# Substitutions in a minibinder against a head-tail adaptor protein

The target was a head-tail adaptor protein from Alphaproteobacteria.

Target sequence: MEAFRAALDTLFADPNLGETAIWQAGGVGPSVPVRVIRRRPDAVVEFGASRALMATVLIDLRRTDAAAIDEGDLVVIGTETFKIIGSPASDPMGLVLSCEAVKV

Starting binder sequence: DKKKKKSLFKTLRILAKVFKEAGYPFDDEILEDDDDEDDDDYDKKRKKAEKQVKKLENPKEPSDETKFFILWAKRVIDALKRLN

Structure prediction before any mutation:
């Protein structure tokens, strides 16, 4: 467990994988600097579905950095502000929270 | 960018070493650092690593550690692909 966490820390610190963001609980809480990895989900066009929110992103955070992150929180990356939508998902080892977010 | 690829391979090697030291099968020799590597050498190493990661996706009962490794190794590999 400790070795896997140390490897994960290297992943999040790599400037080619992660970036520094600011987490604000509820949008009004203290500004907390955190390393994040953002990803674009694949666009999926369902039969008859409208996907107007195809610009959503996935934001990964280490649980040790932001265990309390939840729907409605803000994550600021550079000049872009993202709002967490839905419930964060845990990875198989419980070390990372994956959050779906929309640019606001 | 040779520096960005080298950094990502170092990160992948660290992850693979931790996985192997935890007792899981992975041939991390394909990730060995070589001072004279060029872009073609990195591309070959990425493809070999990707193939080995895909083999792990079909175990009978994958452990949480195996799932974790597959997840993060693929993300490093995807970052390497974006640099080509």
């Amino acid at each position: 467990m400790e070795a896997f966490r140390a490897a994960l820390d290297t992943l999040f610190a790599d400037p080619n994988l992660g970036e520094t963001a600011i987490w604000q609980a509820g949008g009004v809480g203290p500004s907390v600097p955190v390393r994040v990895i953002r990803r674009r989900p694949d666009a999926v066009v369902e039969f008859g579905a409208s996907r107007a929110l195809m610009a959503t992103v996935l934001i990964d955070l280490r649980r040790t950095d932001a265990a309390a992150i939840d729907e409605g929180d803000l994550v600021v990356i550079g000049t872009e502000t993202f709002k967490i939508i839905g419930s964060p998902a845990s990875d198989p080892m419980g070390l990372v929270l994956s959050c779906e977010a929309v640019k606001v | 960018d040779k520096k960005k690829k080298k950094s990502l391979f170092k990160t992948l090697r660290i992850l693979a070493k931790v996985f192997k030291e935890a007792g899981y099968p992975f041939d991390d020799e394909i990730l060995e650092d070589d001072d004279d590597e060029d872009d073609d050498d990195y591309d070959k190493k990425r493809k070999k690593a990707e193939k080995q990661v895909k083999k792990l996706e079909n175990p009978k009962e994958p452990s949480d550690e195996t799932k974790f490794f597959i997840l993060w190794a693929k993300r490093v590999i995807d970052a390497l692909k974006r640099l080509n």

All structures and effects on binding were derived from computational predictions, and none was measured.

## Round 1: Leu8 to Phe, Phe68 to Ser

The binder's Leu8, in helix 1, rested against target Asn16 and Leu17. Its Phe68, in helix 3, lay among target Phe4, Leu8, Asp91, Met93 and Leu95. With both substitutions, predicted binding fell sharply, and the parent sequence was kept. The variant could not be placed reliably on the target. Removing a ring from a largely hydrophobic pocket was a plausible cause, but the substitutions were not separated.

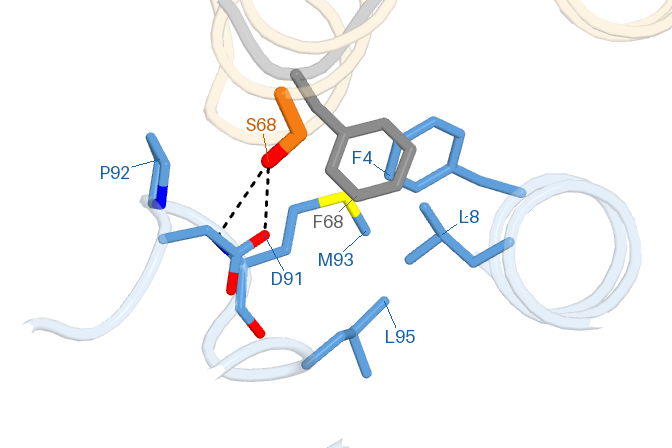
Phe68 to Ser near target Phe4, Leu8, Met93 and Leu95, with the old side chain gray, the new one orange and target residues blue. Dashes in these pictures mark polar contacts in a single prediction; the discussion ignores those that don't recur across predictions.

## Round 2: Leu8 to Asp, Phe19 to Leu, Asp64 to Glu

Binder Leu8 contacted target Asn16 and Leu17, Phe19 in helix 1 grazed target Phe4, and Asp64 in helix 3 met target Pro92. The variant was expected to bind far less strongly and was discarded. Again no dependable pose emerged. A charge beside target Leu17 may have been costly, although any of the three could have contributed.

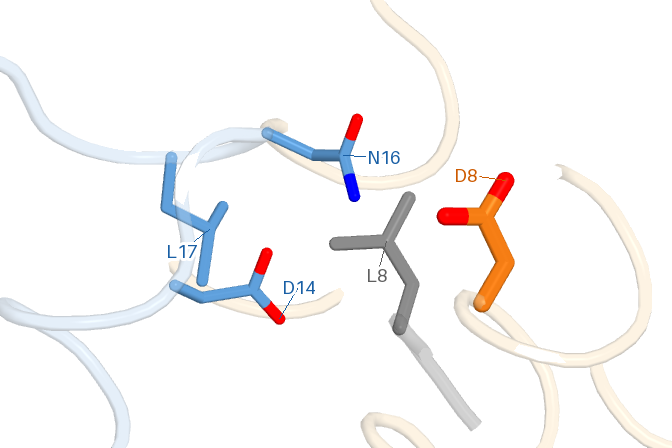
Leu8 to Asp, overlaid on the earlier pose, near target Asp14, Asn16 and Leu17.

## Round 3: Val18 to Ala, Trp72 to Gln

Val18, in binder helix 1, touched Ala3, Phe4 and Ala7 of the target's helix. Trp72, in helix 3, spanned target Leu8, Leu11, Phe12, Ile37, Asp60 and Val96. In silico, the pair raised predicted affinity, and the variant became the parent sequence.

Ala18 retained target Ala3 and Phe4, and Gln72 only target Leu8. However, binder Ile14, Leu15 and Arg75 gained contacts with target Thr10, Ala7 and Leu11, respectively. Less bulk at one or both positions may have let the helices settle together.

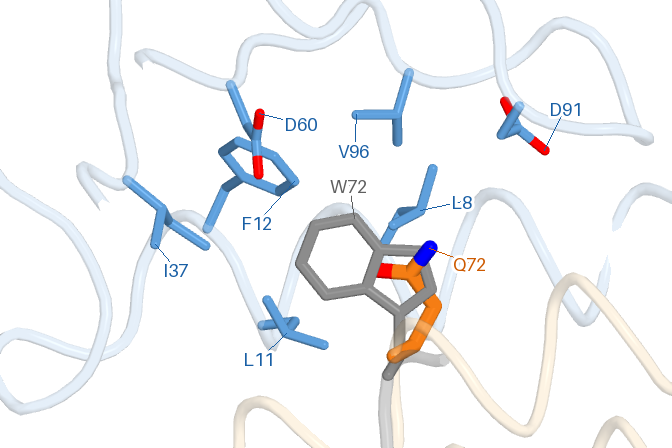
Trp72 to Gln near target Leu8, Leu11, Phe12, Ile37, Asp60 and Val96.

## Round 4: Thr11 to Ser

Thr11, in binder helix 1, packed against target Thr10 and Leu11 and hydrogen-bonded to target Asp14. The Ser variant showed reduced predicted binding and was dropped. Serine preserved the hydrogen bond but lost both packing contacts, suggesting that threonine's methyl group mattered alongside its hydroxyl.

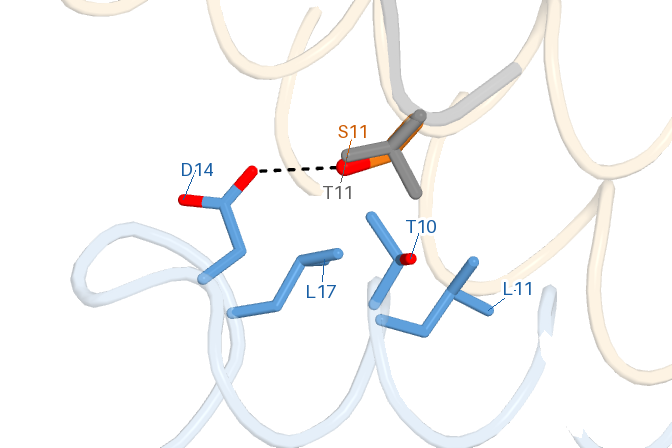
Thr11 to Ser near target Thr10, Leu11 and Asp14.

## Round 5: Lys4 to Arg, Glu65 to Tyr, Phe68 to Trp

Lys4, in binder helix 1, touched target Asn16. In helix 3, Glu65 met target Phe4 and Met93, and Phe68 occupied the adjoining pocket. Against the target, this form was predicted to perform worse than the parent sequence, which remained in place. All three positions kept their partners, and Trp68 added a hydrogen bond to target Asp91, so these contacts did not explain the decline.

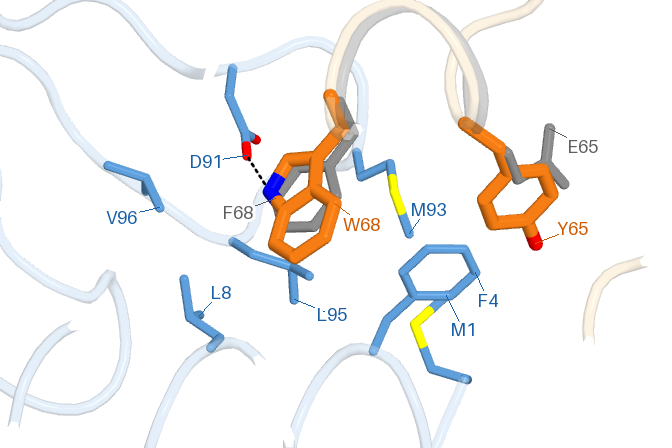
Phe68 to Trp and Glu65 to Tyr near target Phe4, Asp91, Met93 and Leu95.

## Round 6: Leu8 to Val, Ala18 to Tyr

Binder Leu8 reached target Asn16 and Leu17, while Ala18 faced target Ala3 and Phe4. On evaluation, this binder was predicted to bind much more weakly than the parent sequence and was set aside. The shorter Val8 lost target Leu17. Tyr18 gave up target Phe4 for Ala6 and Ala7, perhaps because its ring could not fit between the helices.

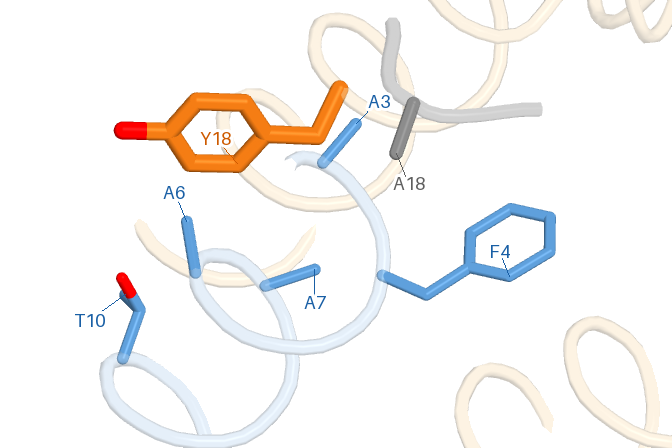
Ala18 to Tyr near target Ala3, Phe4, Ala6 and Ala7.

## Round 7: Ala18 to Tyr, Lys67 to Leu

Binder Ala18 sat against target Ala3 and Phe4, and Lys67, in helix 3, against target Pro92. Computed binding went down steeply, and the parent sequence stood. Leu67 hardly reached the proline, Tyr18 again lost target Phe4, and binder Arg75 lost packing with target Asp60. Two large declines sharing Tyr18 implicated its bulk without isolating it.

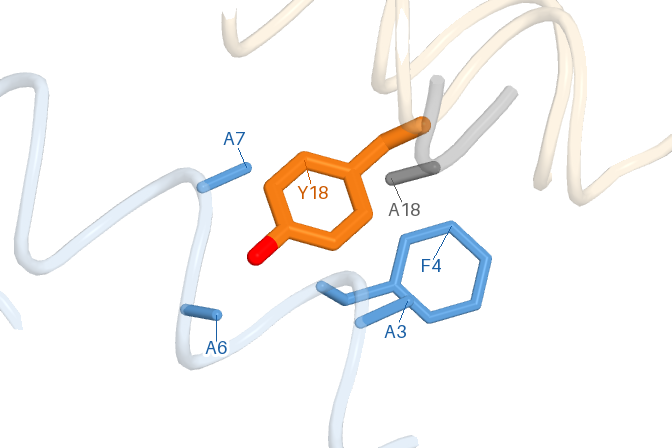
Ala18 to Tyr beside target Ala3, Phe4, Ala6 and Ala7.

## Round 8: Pro59 to Lys

Pro59 lay in a binder loop and had no persistent contact with the target. The Lys variant was predicted to bind more strongly, and it became the parent sequence. Lysine made no lasting contact either, so the interface offered no explanation. An indirect effect through loop flexibility or charge was possible.

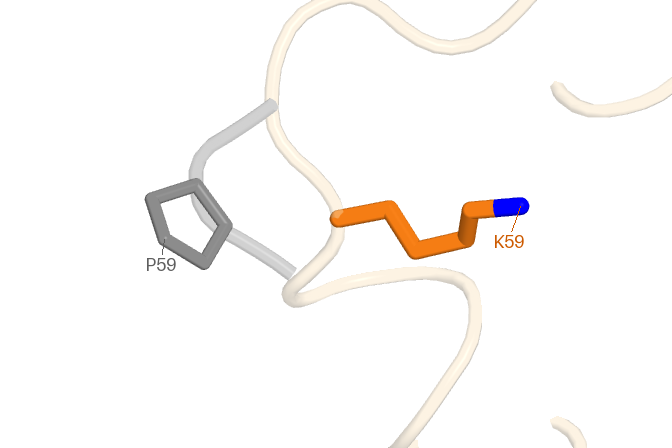
Pro59 to Lys, with the old binder overlaid on the new pose and no target residue close enough to draw.

## Round 9: Phe9 to Leu, Leu15 to Ile, Val76 to Thr

In binder helix 1, Phe9 had no regular target partner and Leu15 touched target Ala7. Val76, in helix 3, brushed target Leu11 and Leu17. In silico, the substitutions greatly lowered the expected affinity, and none was retained. Ile15 exchanged target Ala7 for Leu11, while the other two positions changed little. Isoleucine and threonine branch near the backbone, which may have disturbed helix packing.

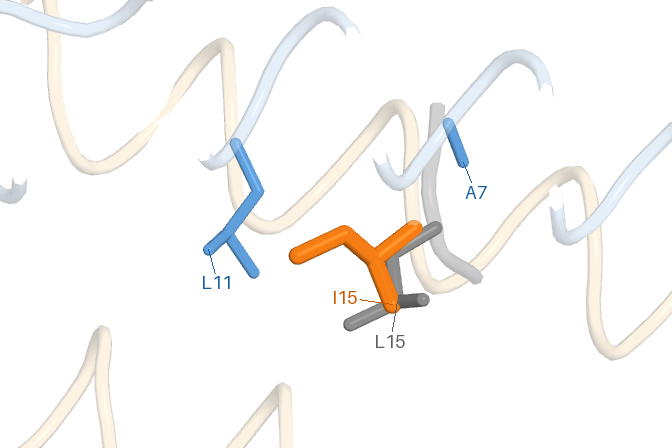
Leu15 to Ile near target Ala7 and Leu11.

## Round 10: Ile14 to Ala, Thr66 to Ile, Phe68 to Trp

Binder Ile14, in helix 1, met target Ala7 and Thr10. In helix 3, Thr66 had no stable target contact, and Phe68 sat in its pocket. The variant showed improved predicted binding and became the parent sequence.

Ala14 kept both partners, and Ile66 remained without any. Trp68 preserved the pocket contacts and hydrogen-bonded to target Asp91, as its ring NH allows and phenylalanine cannot. Binder Leu15 gained target Leu11, and binder Leu71 gained target Pro92. The fit may have tightened, but no single substitution could be credited, particularly as Trp68 had also featured in the decline of round 5.

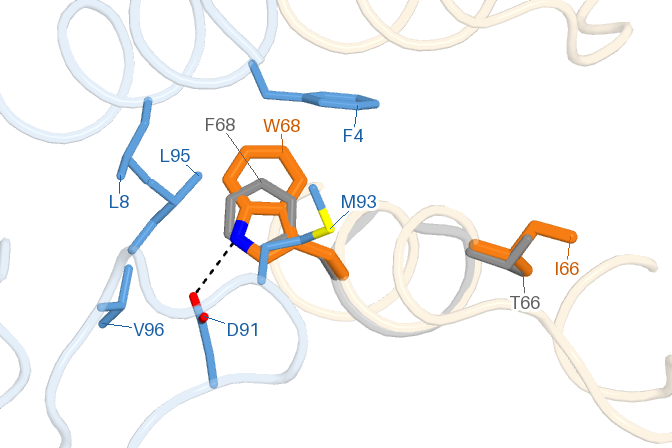
Phe68 to Trp and Thr66 to Ile, with target Phe4, Leu8, Asp91, Met93 and Leu95.

## Round 11: Glu65 to Tyr

Binder Glu65 lay against target Phe4 and Met93. The Tyr form was predicted to perform far worse than the parent sequence and was rejected. Tyrosine kept both partners, leaving the cause unclear, although binder Arg75 lost target Leu11. This substitution may also have accounted for the decline in round 5.

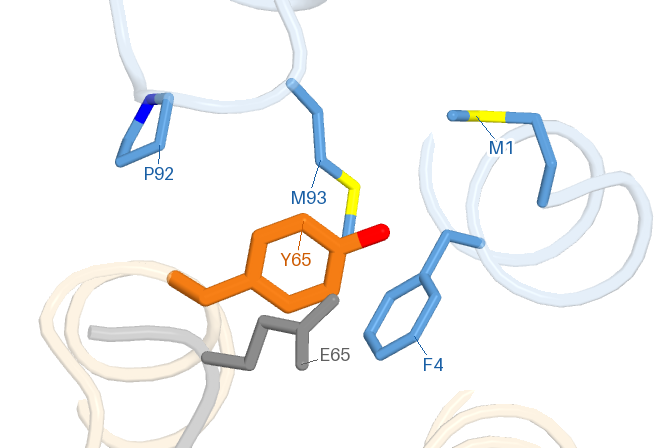
Glu65 to Tyr near target Phe4 and Met93, with the old binder overlaid on the new pose.

## Round 12: Leu15 to Ile, Val76 to Thr

Binder Leu15 now contacted target Ala7 and Leu11, and Val76 skimmed target Leu11 and Leu17. On evaluation, this binder was predicted to bind more weakly than the parent sequence, which was kept. Ile15 lost target Ala7, and the pose moved, separating binder Asp64 from target Pro92 and Glu65 from target Phe4. The pair thus appeared unfavorable even with Phe9 intact.

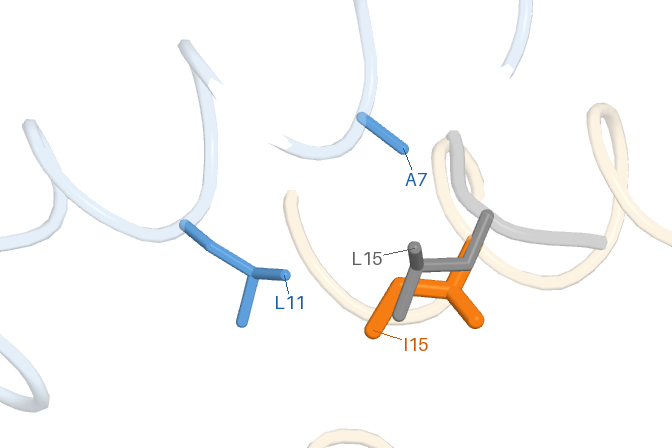
Leu15 to Ile beside target Ala7 and Leu11.

## Round 13: Lys4 to Arg, Asp64 to Leu, Glu65 to His

Binder Lys4 touched target Asn16, Asp64 touched target Pro92, and Glu65 touched target Phe4 and Met93. Predicted binding went down, and the substitutions were not carried forward. Arg4 added a backbone hydrogen bond with target Asn16, but the binder shifted. His65 lost target Phe4, and both Leu64 and Lys67 drew away from target Pro92, which may have outweighed the new bond.

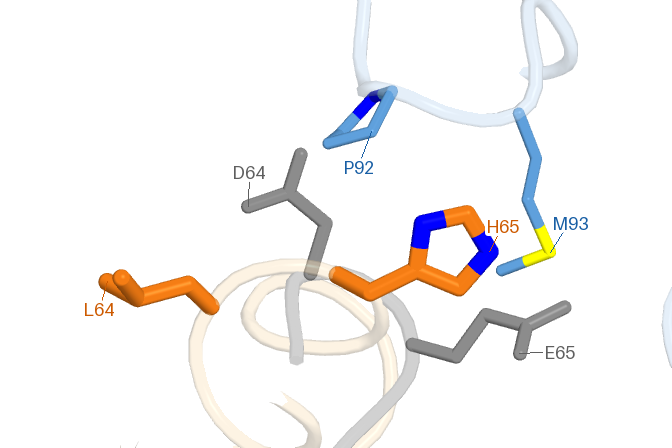
Glu65 to His and Asp64 to Leu near target Pro92 and Met93, with the old binder overlaid on the new pose.

## Round 14: Ser7 to Asp, Glu65 to Ser

Ser7, in binder helix 1, hydrogen-bonded to target Asp14, while Glu65 bridged target Phe4 and Met93. The variant was expected to bind less strongly and was not adopted. Asp7 lost the hydrogen bond, plausibly because two carboxylates repel, and the short Ser65 lost target Met93. Either change could have been responsible.

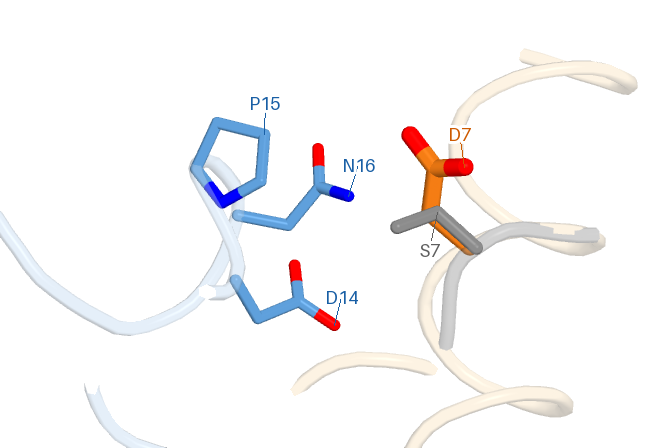
Ser7 to Asp near target Asp14, Pro15 and Asn16.

## Round 15: Leu8 to Tyr

Binder Leu8 rested on Asn16 and Leu17 in the target's loop. In silico, tyrosine lowered predicted affinity, so leucine stayed. Tyr8 kept both contacts and reached target Asp14, but binder Thr11 lost its hydrogen bond to that aspartate. The ring may have crowded a site better matched to leucine.

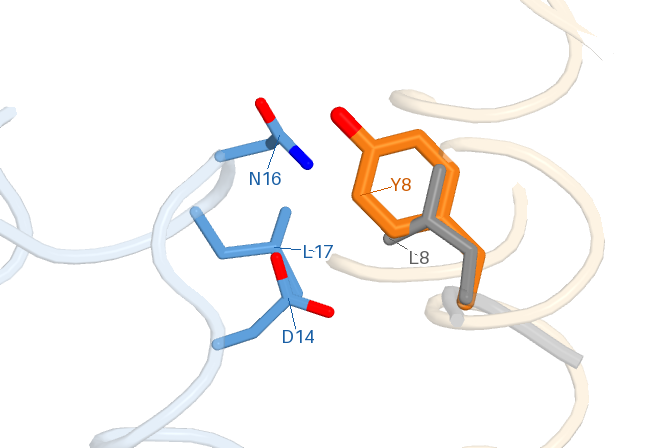
Leu8 to Tyr near target Asp14, Asn16 and Leu17.

## Round 16: Ala18 to Arg

Binder Ala18 faced target Ala3 and Phe4. The Arg variant showed greatly reduced predicted binding and was discarded. Like tyrosine, arginine lost target Phe4 and touched Ala7 instead, and binder residue 14 lost target Ala7. Made alone, this substitution supported the inference that position 18 had little room.

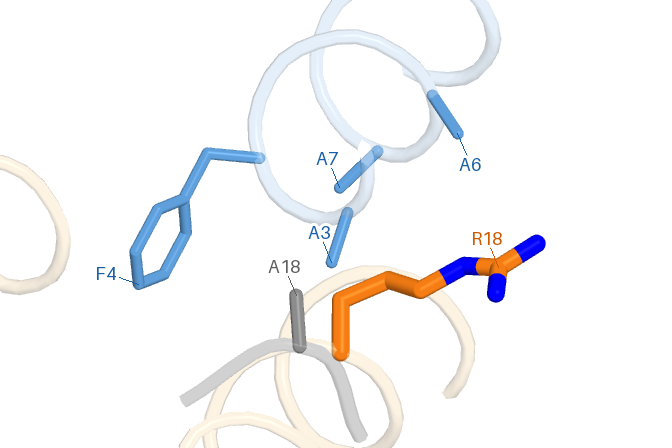
Ala18 to Arg near target Ala3, Phe4, Ala6 and Ala7.

## The final design

The best design came from round 10. It carried Ile14 to Ala, Val18 to Ala, Pro59 to Lys, Thr66 to Ile, Phe68 to Trp and Trp72 to Gln. Its interface was modelled with confidence, and it was predicted to bind far better than the starting design.

Final binder sequence: DKKKKKSLFKTLRALAKAFKEAGYPFDDEILEDDDDEDDDDYDKKRKKAEKQVKKLENKKEPSDEIKWFILQAKRVIDALKRLN

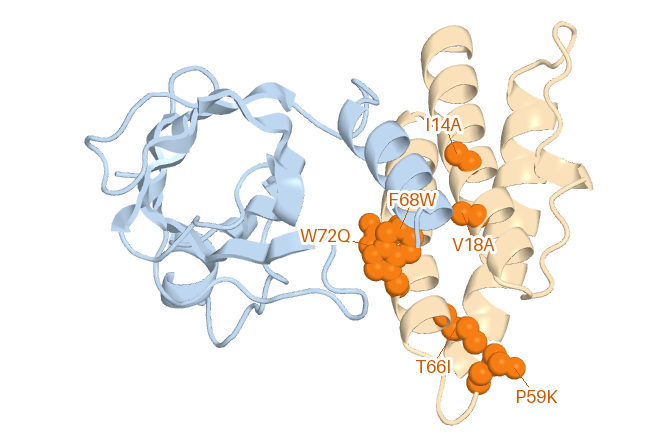
The final complex, with the target pale blue, the binder pale orange and side chains that differ from the start as orange spheres.

## What the target wants from a binder

Along the target's helix, the predictions favored a close fit from binder helix 1, with alanine at 14 and 18 and leucine at 15. At the following target loop, they favored binder Leu8 against Leu17, with Ser7 and Thr11 offering hydroxyls to Asp14.

From helix 3, the preferred design placed an aromatic ring at 68 among target Phe4, Leu8, Met93 and Leu95, with tryptophan also bonding to Asp91. Binder Glu65 covered target Phe4 and Met93, while Asp64, Lys67 and Leu71 met target Pro92. Binder Arg75 formed a salt bridge with target Asp60, although it was never varied. Gln72 and the loop residue Lys59 were retained without steady target contacts.

The predictions disfavored bulk at binder position 18, tyrosine at 8 or 65, serine at 11, and Ile15 combined with Thr76. On evidence from combined substitutions only, they also argued against an acid at 7 or 8 and against losing the ring at 68.